# Mutating a minibinder against a recombinase catalytic domain

The starting design is a helical minibinder of 73 residues, set against a resolvase/invertase-type recombinase catalytic domain-containing protein from *Flavonifractor plautii*. All structures and binding outcomes here come from computer prediction, not from experiment.

Target sequence: MRDKKNRLRVAIYMRVAQKEQCEEAVTAMKSQEAVLEQITQNSGNVIVGRFEDYGSGIDYRRPGLCAALEMVKSGQADALLMKNENRLGRNVSENLRLVAALRKTGRRIFFADNLIW

Starting binder: SLDDEADRIHDNILDTLAPYAKDPATAARAERYMRYFQRRYDYLMFVPLSDDEKRRLIAEMQAAFEERLAELQ

Predicted complex (target, then binder):
């Protein structure tokens, strides 16, 4: 008897360091989004939300990140996907705290750099 | 659940390897092993897998861990 496959509902999050939405920053944002979409779809998962921030990873109260985390915490998404830990933020301890907090509720943060192999 | 089992095994692997990552004699190997297991764990949790596929990968992770740990000791 074949076991049931468990597809994830994935929220994707992108961040570029530039605050101004100049052409280069918008292009970099779209490039991140395209990679995250490709990884999610090629794995057989489903994208349920797209969130982005323009600015530094120092302040974790960024609107895009907060909205993405809320979608996952509320159960509207099973996982949050972003390129790497630096996209989440620049504080290692805060990143670890956020990852651990979500895991306690059965949710996950995944980093695309760990999935490209 | 299988996800809870995978979490416990992954936590145990990282906790067990951490002291070796702090020892200069084994740090490079221990860090390489920790990265390998992190990537296997992320794949197992991210990719839609049947329960049988998950059980097989969890068992493979545990066996690979026991082998690498023996090499560090």

Residues belong to the binder unless labelled as the target's. Helix 2 supplies most of the interface. Met45 and Asp42 rest on target Phe110, Asp42 hydrogen-bonds to target Asn114, and Phe46 lies against target Ile39, Ser43, Leu81, Phe110 and Leu115. On helix 1, Asp7 and Asp11 form salt bridges with target Arg108 and Arg103, respectively.

Each mutant is made from, and compared with, the best design so far, called the reference.

## p.Asp52Thr

The p.Asp52Thr mutant, modelled with the target, is seemingly a stronger binder. Asp52, in helix 3, has no lasting contact, whereas threonine hydrogen-bonds to target Asp3. Replacing a negative charge with a hydroxyl plausibly suits this acidic neighbour. The mutant becomes the reference.

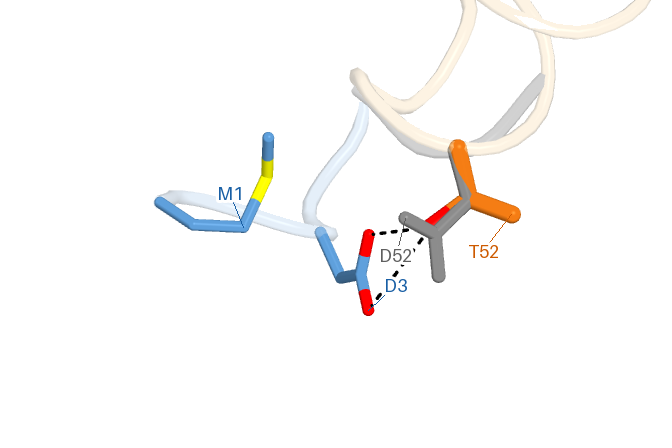
p.Asp52Thr beside target Met1 and Asp3, with the old side chain gray, the new one orange and target residues blue. Dashes in these pictures mark polar contacts in a single prediction; the text goes by what most predictions agree on, which may be fewer bonds.

## p.Met45Ala

With p.Met45Ala, the binder is predicted to hold the target far less firmly. Met45 in helix 2 covers target Phe110, and the alanine mutant cannot be placed reliably at all. A methyl group is probably too small to cover that ring. The reference stands.

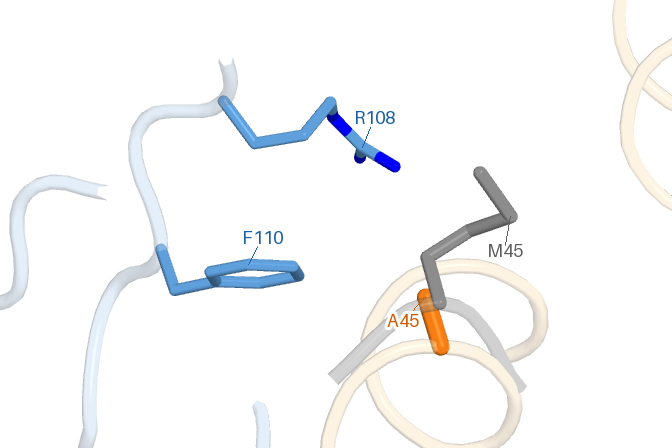
p.Met45Ala with target Arg108 and Phe110.

## p.Tyr41Asn

With p.Tyr41Asn installed, the binder is expected to prove inferior. Both side chains only graze target Arg103 and Arg108, but the binder shifts, and Asp42 loses its contacts with target Asn114. The tyrosine ring may help seat helix 2. Tyr41 stays.

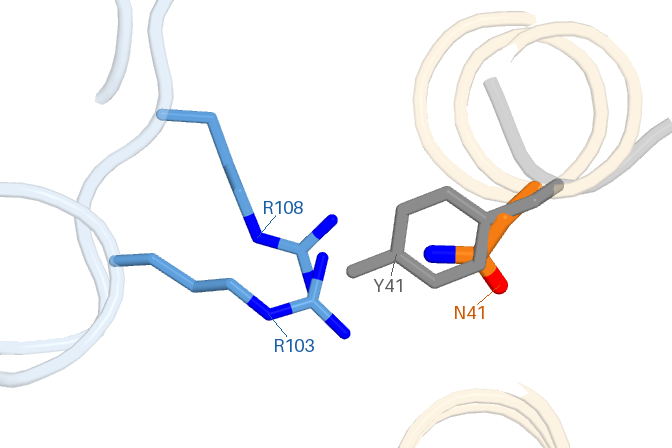
p.Tyr41Asn with target Arg103 and Arg108.

## p.Leu49Gln + p.Ser50Glu + p.Arg55Ile

With these three mutations, predicted affinity rises. Loop position 49 still only brushes the target, while loop position 50 leaves target Asp3 and position 55, in helix 3, leaves target Met1. Thr52 also gives up a hydrogen bond to target Asp3. These losses do not explain the gain, and no single mutation can be credited. All three carry forward.

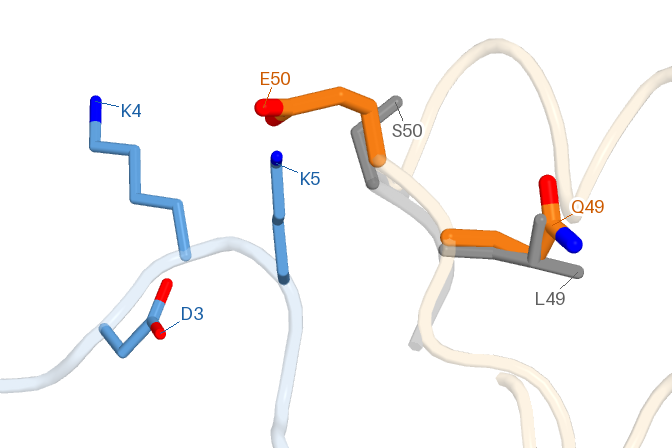
p.Leu49Gln and p.Ser50Glu with target Asp3, Lys4 and Lys5.

## p.Asp7Glu + p.Arg39Lys + p.Tyr41Ser

This triple mutant appears, in the model, to be a weaker binder. Glu7 keeps the salt bridge to target Arg108 but no longer lies against target Arg103. Lys39 retains target Asn114 but loses target Trp117, and Ser41 lacks tyrosine's hydrogen bond to target Arg108. Conserving charge evidently need not conserve packing, though the individual effects cannot be separated. The mutant is dropped.

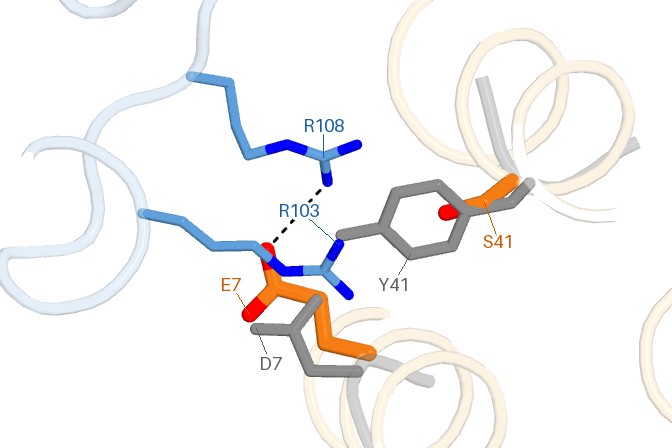
p.Asp7Glu and p.Tyr41Ser with target Arg103 and Arg108.

## p.Met45Val

With p.Met45Val, the modelled binder holds the target more firmly. Valine keeps the contact with target Phe110, adds packing against target Arg108 and makes a backbone hydrogen bond to target Arg2. Asp4 also gains a salt bridge to target Arg108. A compact, branched side chain seems to fill space that alanine leaves open, while fitting better than methionine. Val45 joins the reference.

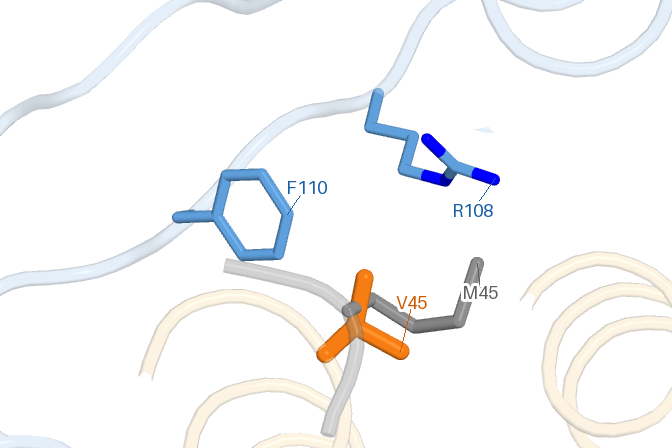
p.Met45Val with target Arg108 and Phe110.

## p.Pro48Asp

Carrying p.Pro48Asp, the design is predicted to be an inferior binder. Pro48, in the loop after helix 2, rests on target Ser43, which aspartate scarcely reaches. The Val45 backbone bond to target Arg2 also disappears. Proline's ring may both provide packing and steady the loop, and it is retained.

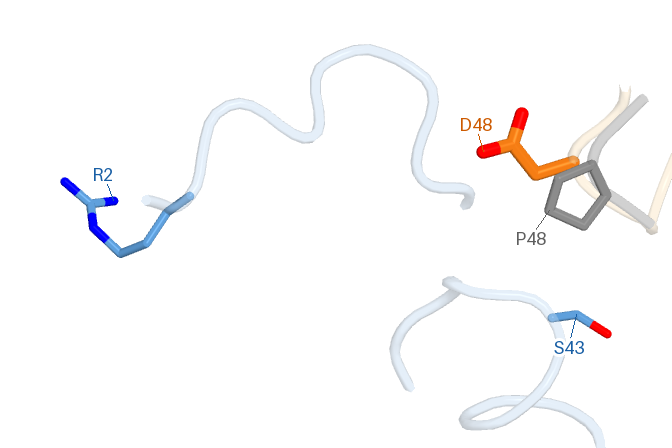
p.Pro48Asp with target Arg2 and Ser43.

## p.Ala18Phe + p.Ala27Lys

When both mutations are made, computed affinity increases. Neither alanine has a steady contact. Phe18, on helix 1, now lies across target Leu96, Arg97 and Ala100, while Lys27, on helix 2, hydrogen-bonds to target Ser93, as does Glu31. The pair probably helps by extending the interface along this target helix, though their shares are unknown. Both are kept.

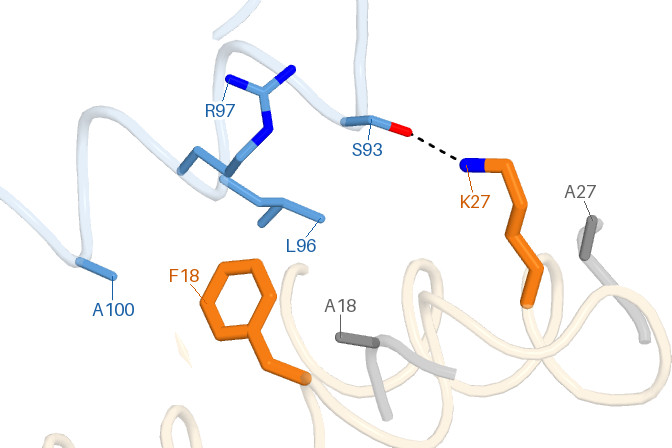
p.Ala18Phe and p.Ala27Lys with target Ser93, Leu96, Arg97 and Ala100.

## p.Tyr43Gln

The modelled p.Tyr43Gln mutant binds about as well as the reference. Helix 2 trades tyrosine's packing on target Trp117 for a hydrogen bond from glutamine to the backbone of target Asn114. The two interactions may roughly balance. The reference keeps Tyr43.

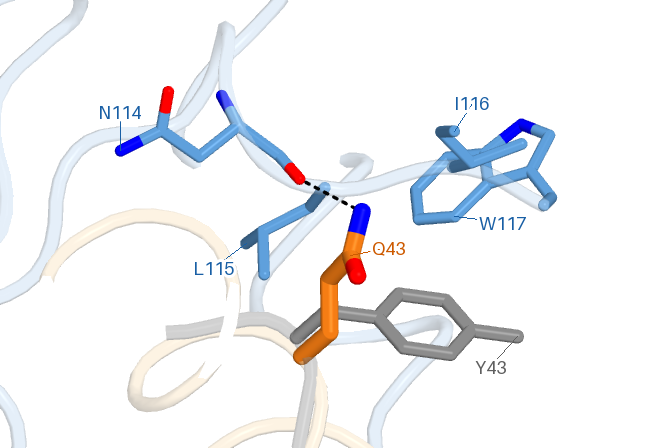
p.Tyr43Gln with target Asn114, Leu115, Ile116 and Trp117.

## p.Pro48Asp on the current reference

With p.Pro48Asp in this background, the predicted hold on the target is far weaker. Packing on target Ser43 is again lost, and aspartate merely skims target Arg2. The binder also moves, and distant Asp7 loses its salt bridges to target Arg103 and Arg108. This suggests that the loop helps position the whole binder. Pro48 remains.

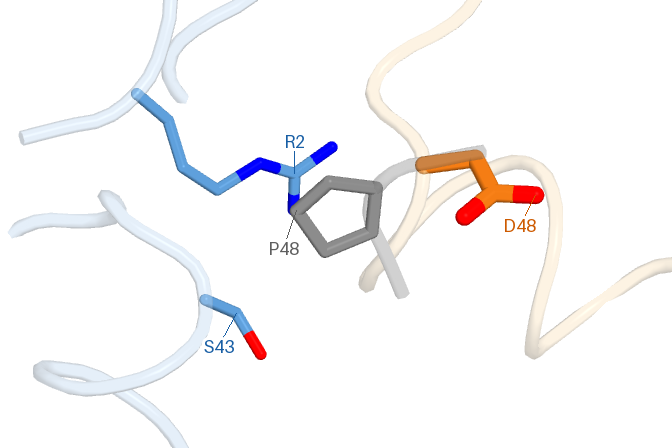
p.Pro48Asp with target Arg2 and Ser43.

## p.Gln38Met

With p.Gln38Met installed, the binder is expected to be markedly inferior. Gln38, in helix 2, touches target Phe111 and hydrogen-bonds to the backbone of target Ile109. Methionine packs against target Glu85, Val99 and Phe111 but cannot replace that bond, and Asp7 and Asp11 lose their salt bridges to target Arg103. Extra packing apparently does not compensate for a well-placed amide. The mutation is discarded.

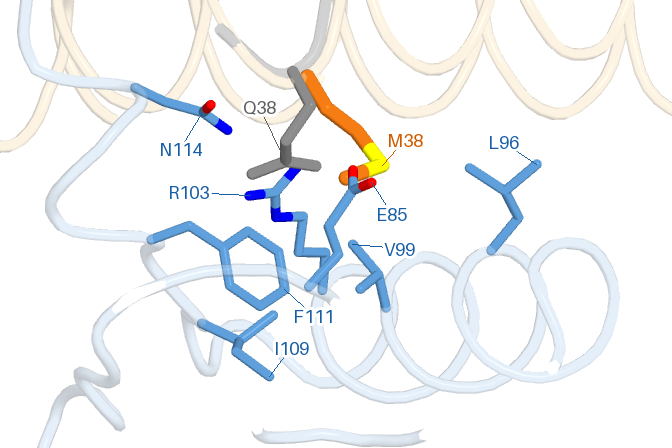
p.Gln38Met with nearby target residues, including Glu85, Val99, Arg103, Ile109 and Phe111.

## p.Leu14Arg + p.Met34Thr + p.Asp42Arg

These mutations together bring a steep fall in predicted affinity. In the reference, Leu14 touches target Ala100, Met34 touches target Leu96, and Asp42 hydrogen-bonds to target Asn114 and the backbone of target Phe111. The mutant has no dependable placement. Lost hydrophobic packing, lost hydrogen bonds or added positive charge near a basic surface could each contribute. None is kept.

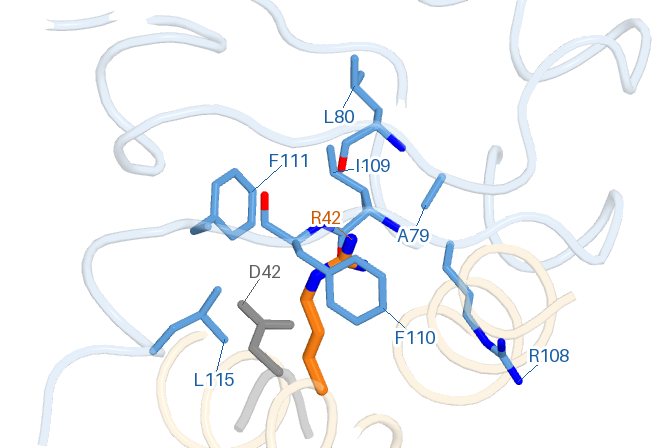
p.Asp42Arg, with the mutant overlaid on the reference pose, near target residues including Arg108, Phe110, Phe111 and Leu115.

## p.His10Leu

The p.His10Leu mutant is, by prediction, a stronger binder. His10 on helix 1 hardly meets target Arg103, whereas leucine packs against it, and Tyr41 gains both packing and a hydrogen bond with that arginine. Arginine has a hydrocarbon stem beneath its charged tip, which probably suits a nonpolar neighbour. Leu10 enters the reference.

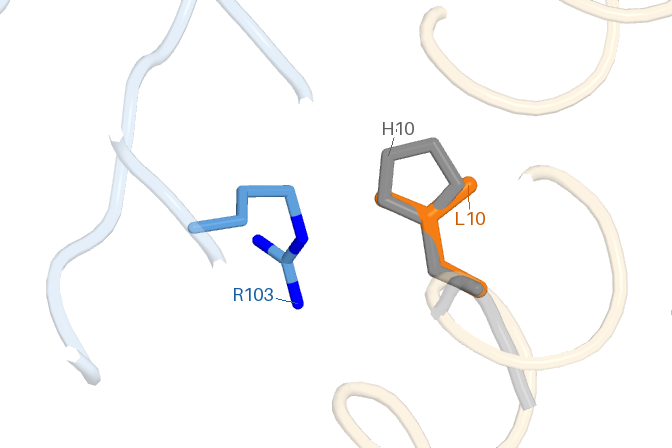
p.His10Leu with target Arg103.

## p.Val45Trp

With p.Val45Trp, the modelled binder grips the target much less firmly. Tryptophan keeps valine's contacts with target Arg108 and Phe110 and also reaches target Arg2 and Leu8. However, the salt bridges from Asp4 to target Arg108 and from Asp7 to target Arg103 break. The large ring probably displaces neighbouring interactions, so this site seems to have an upper size limit as well as a lower one. Val45 stays.

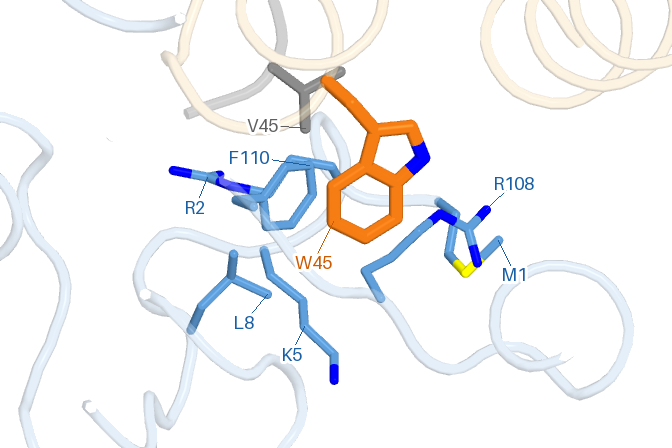
p.Val45Trp with nearby target residues, including Arg2, Leu8, Arg108 and Phe110.

## p.Asp15Tyr + p.Pro48Tyr

With this pair installed, the binder is predicted to be far inferior. The mutations remove the Asp15 salt bridge from helix 1 to target Lys104 and the proline resting on target Ser43, and no reliable complex emerges. That fits the earlier sensitivity of position 48, but either mutation could be responsible. The reference is unchanged.

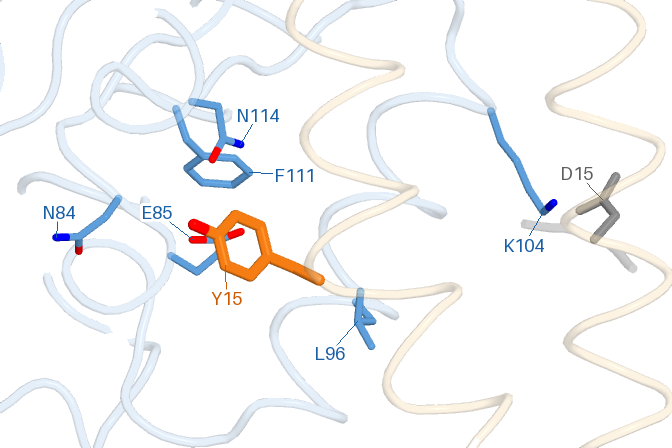
p.Asp15Tyr, with the mutant overlaid on the reference pose, and target residues including Leu96, Lys104 and Phe111.

## p.Leu10Met

After p.Leu10Met, computed affinity stays about level. Methionine packs on target Arg103 as leucine does, suggesting that either nonpolar side chain serves. Elsewhere, Leu14 regains target Ala100 while Asp4 loses its bridge to target Arg108. Leu10 is retained.

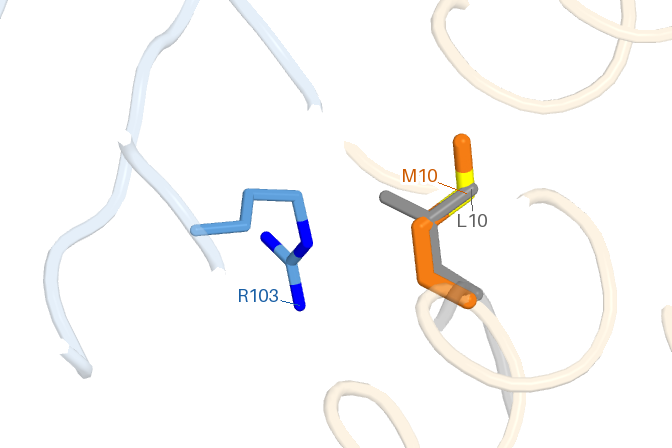
p.Leu10Met with target Arg103.

## The resulting design

The best design carries p.His10Leu + p.Ala18Phe + p.Ala27Lys + p.Met45Val + p.Leu49Gln + p.Ser50Glu + p.Asp52Thr + p.Arg55Ile. It is predicted to bind far better than the starting design, with a confidently modelled interface.

Final binder: SLDDEADRILDNILDTLFPYAKDPATKARAERYMRYFQRRYDYLVFVPQEDTEKIRLIAEMQAAFEERLAELQ

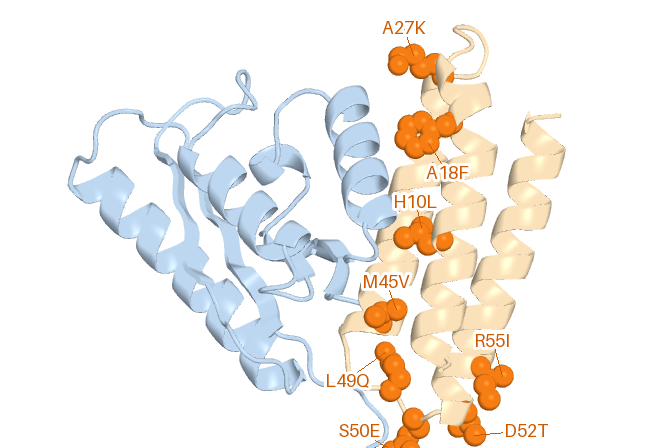
The final complex, with the target pale blue, the binder pale orange and side chains that differ from the start as orange spheres.

## What the target asks of a binder

The predictions favor a hydrophobic centre around target Phe110, with a medium-sized side chain at position 45, valine being the best tried. Beside it, Phe46 packs extensively, though it is never mutated here. Polar groups appear to anchor helix 2: Gln38 bonds to the target backbone, Asp42 to backbone and target Asn114, and Tyr41 to target Arg103 and Arg108. Proline is preferred at position 48.

On helix 1, the models favor keeping the acidic residues 4, 7, 11 and 15 opposite target Arg103, Lys104 and Arg108, with leucine or methionine at position 10. Phe18 and Lys27, together, usefully extend the interface towards target Leu96 and Ser93.

The predictions argue against alanine or tryptophan at 45, methionine at 38, a small polar residue at 41 and aspartate at 48. They also caution against bulk that gains local packing at the expense of the surrounding salt bridges.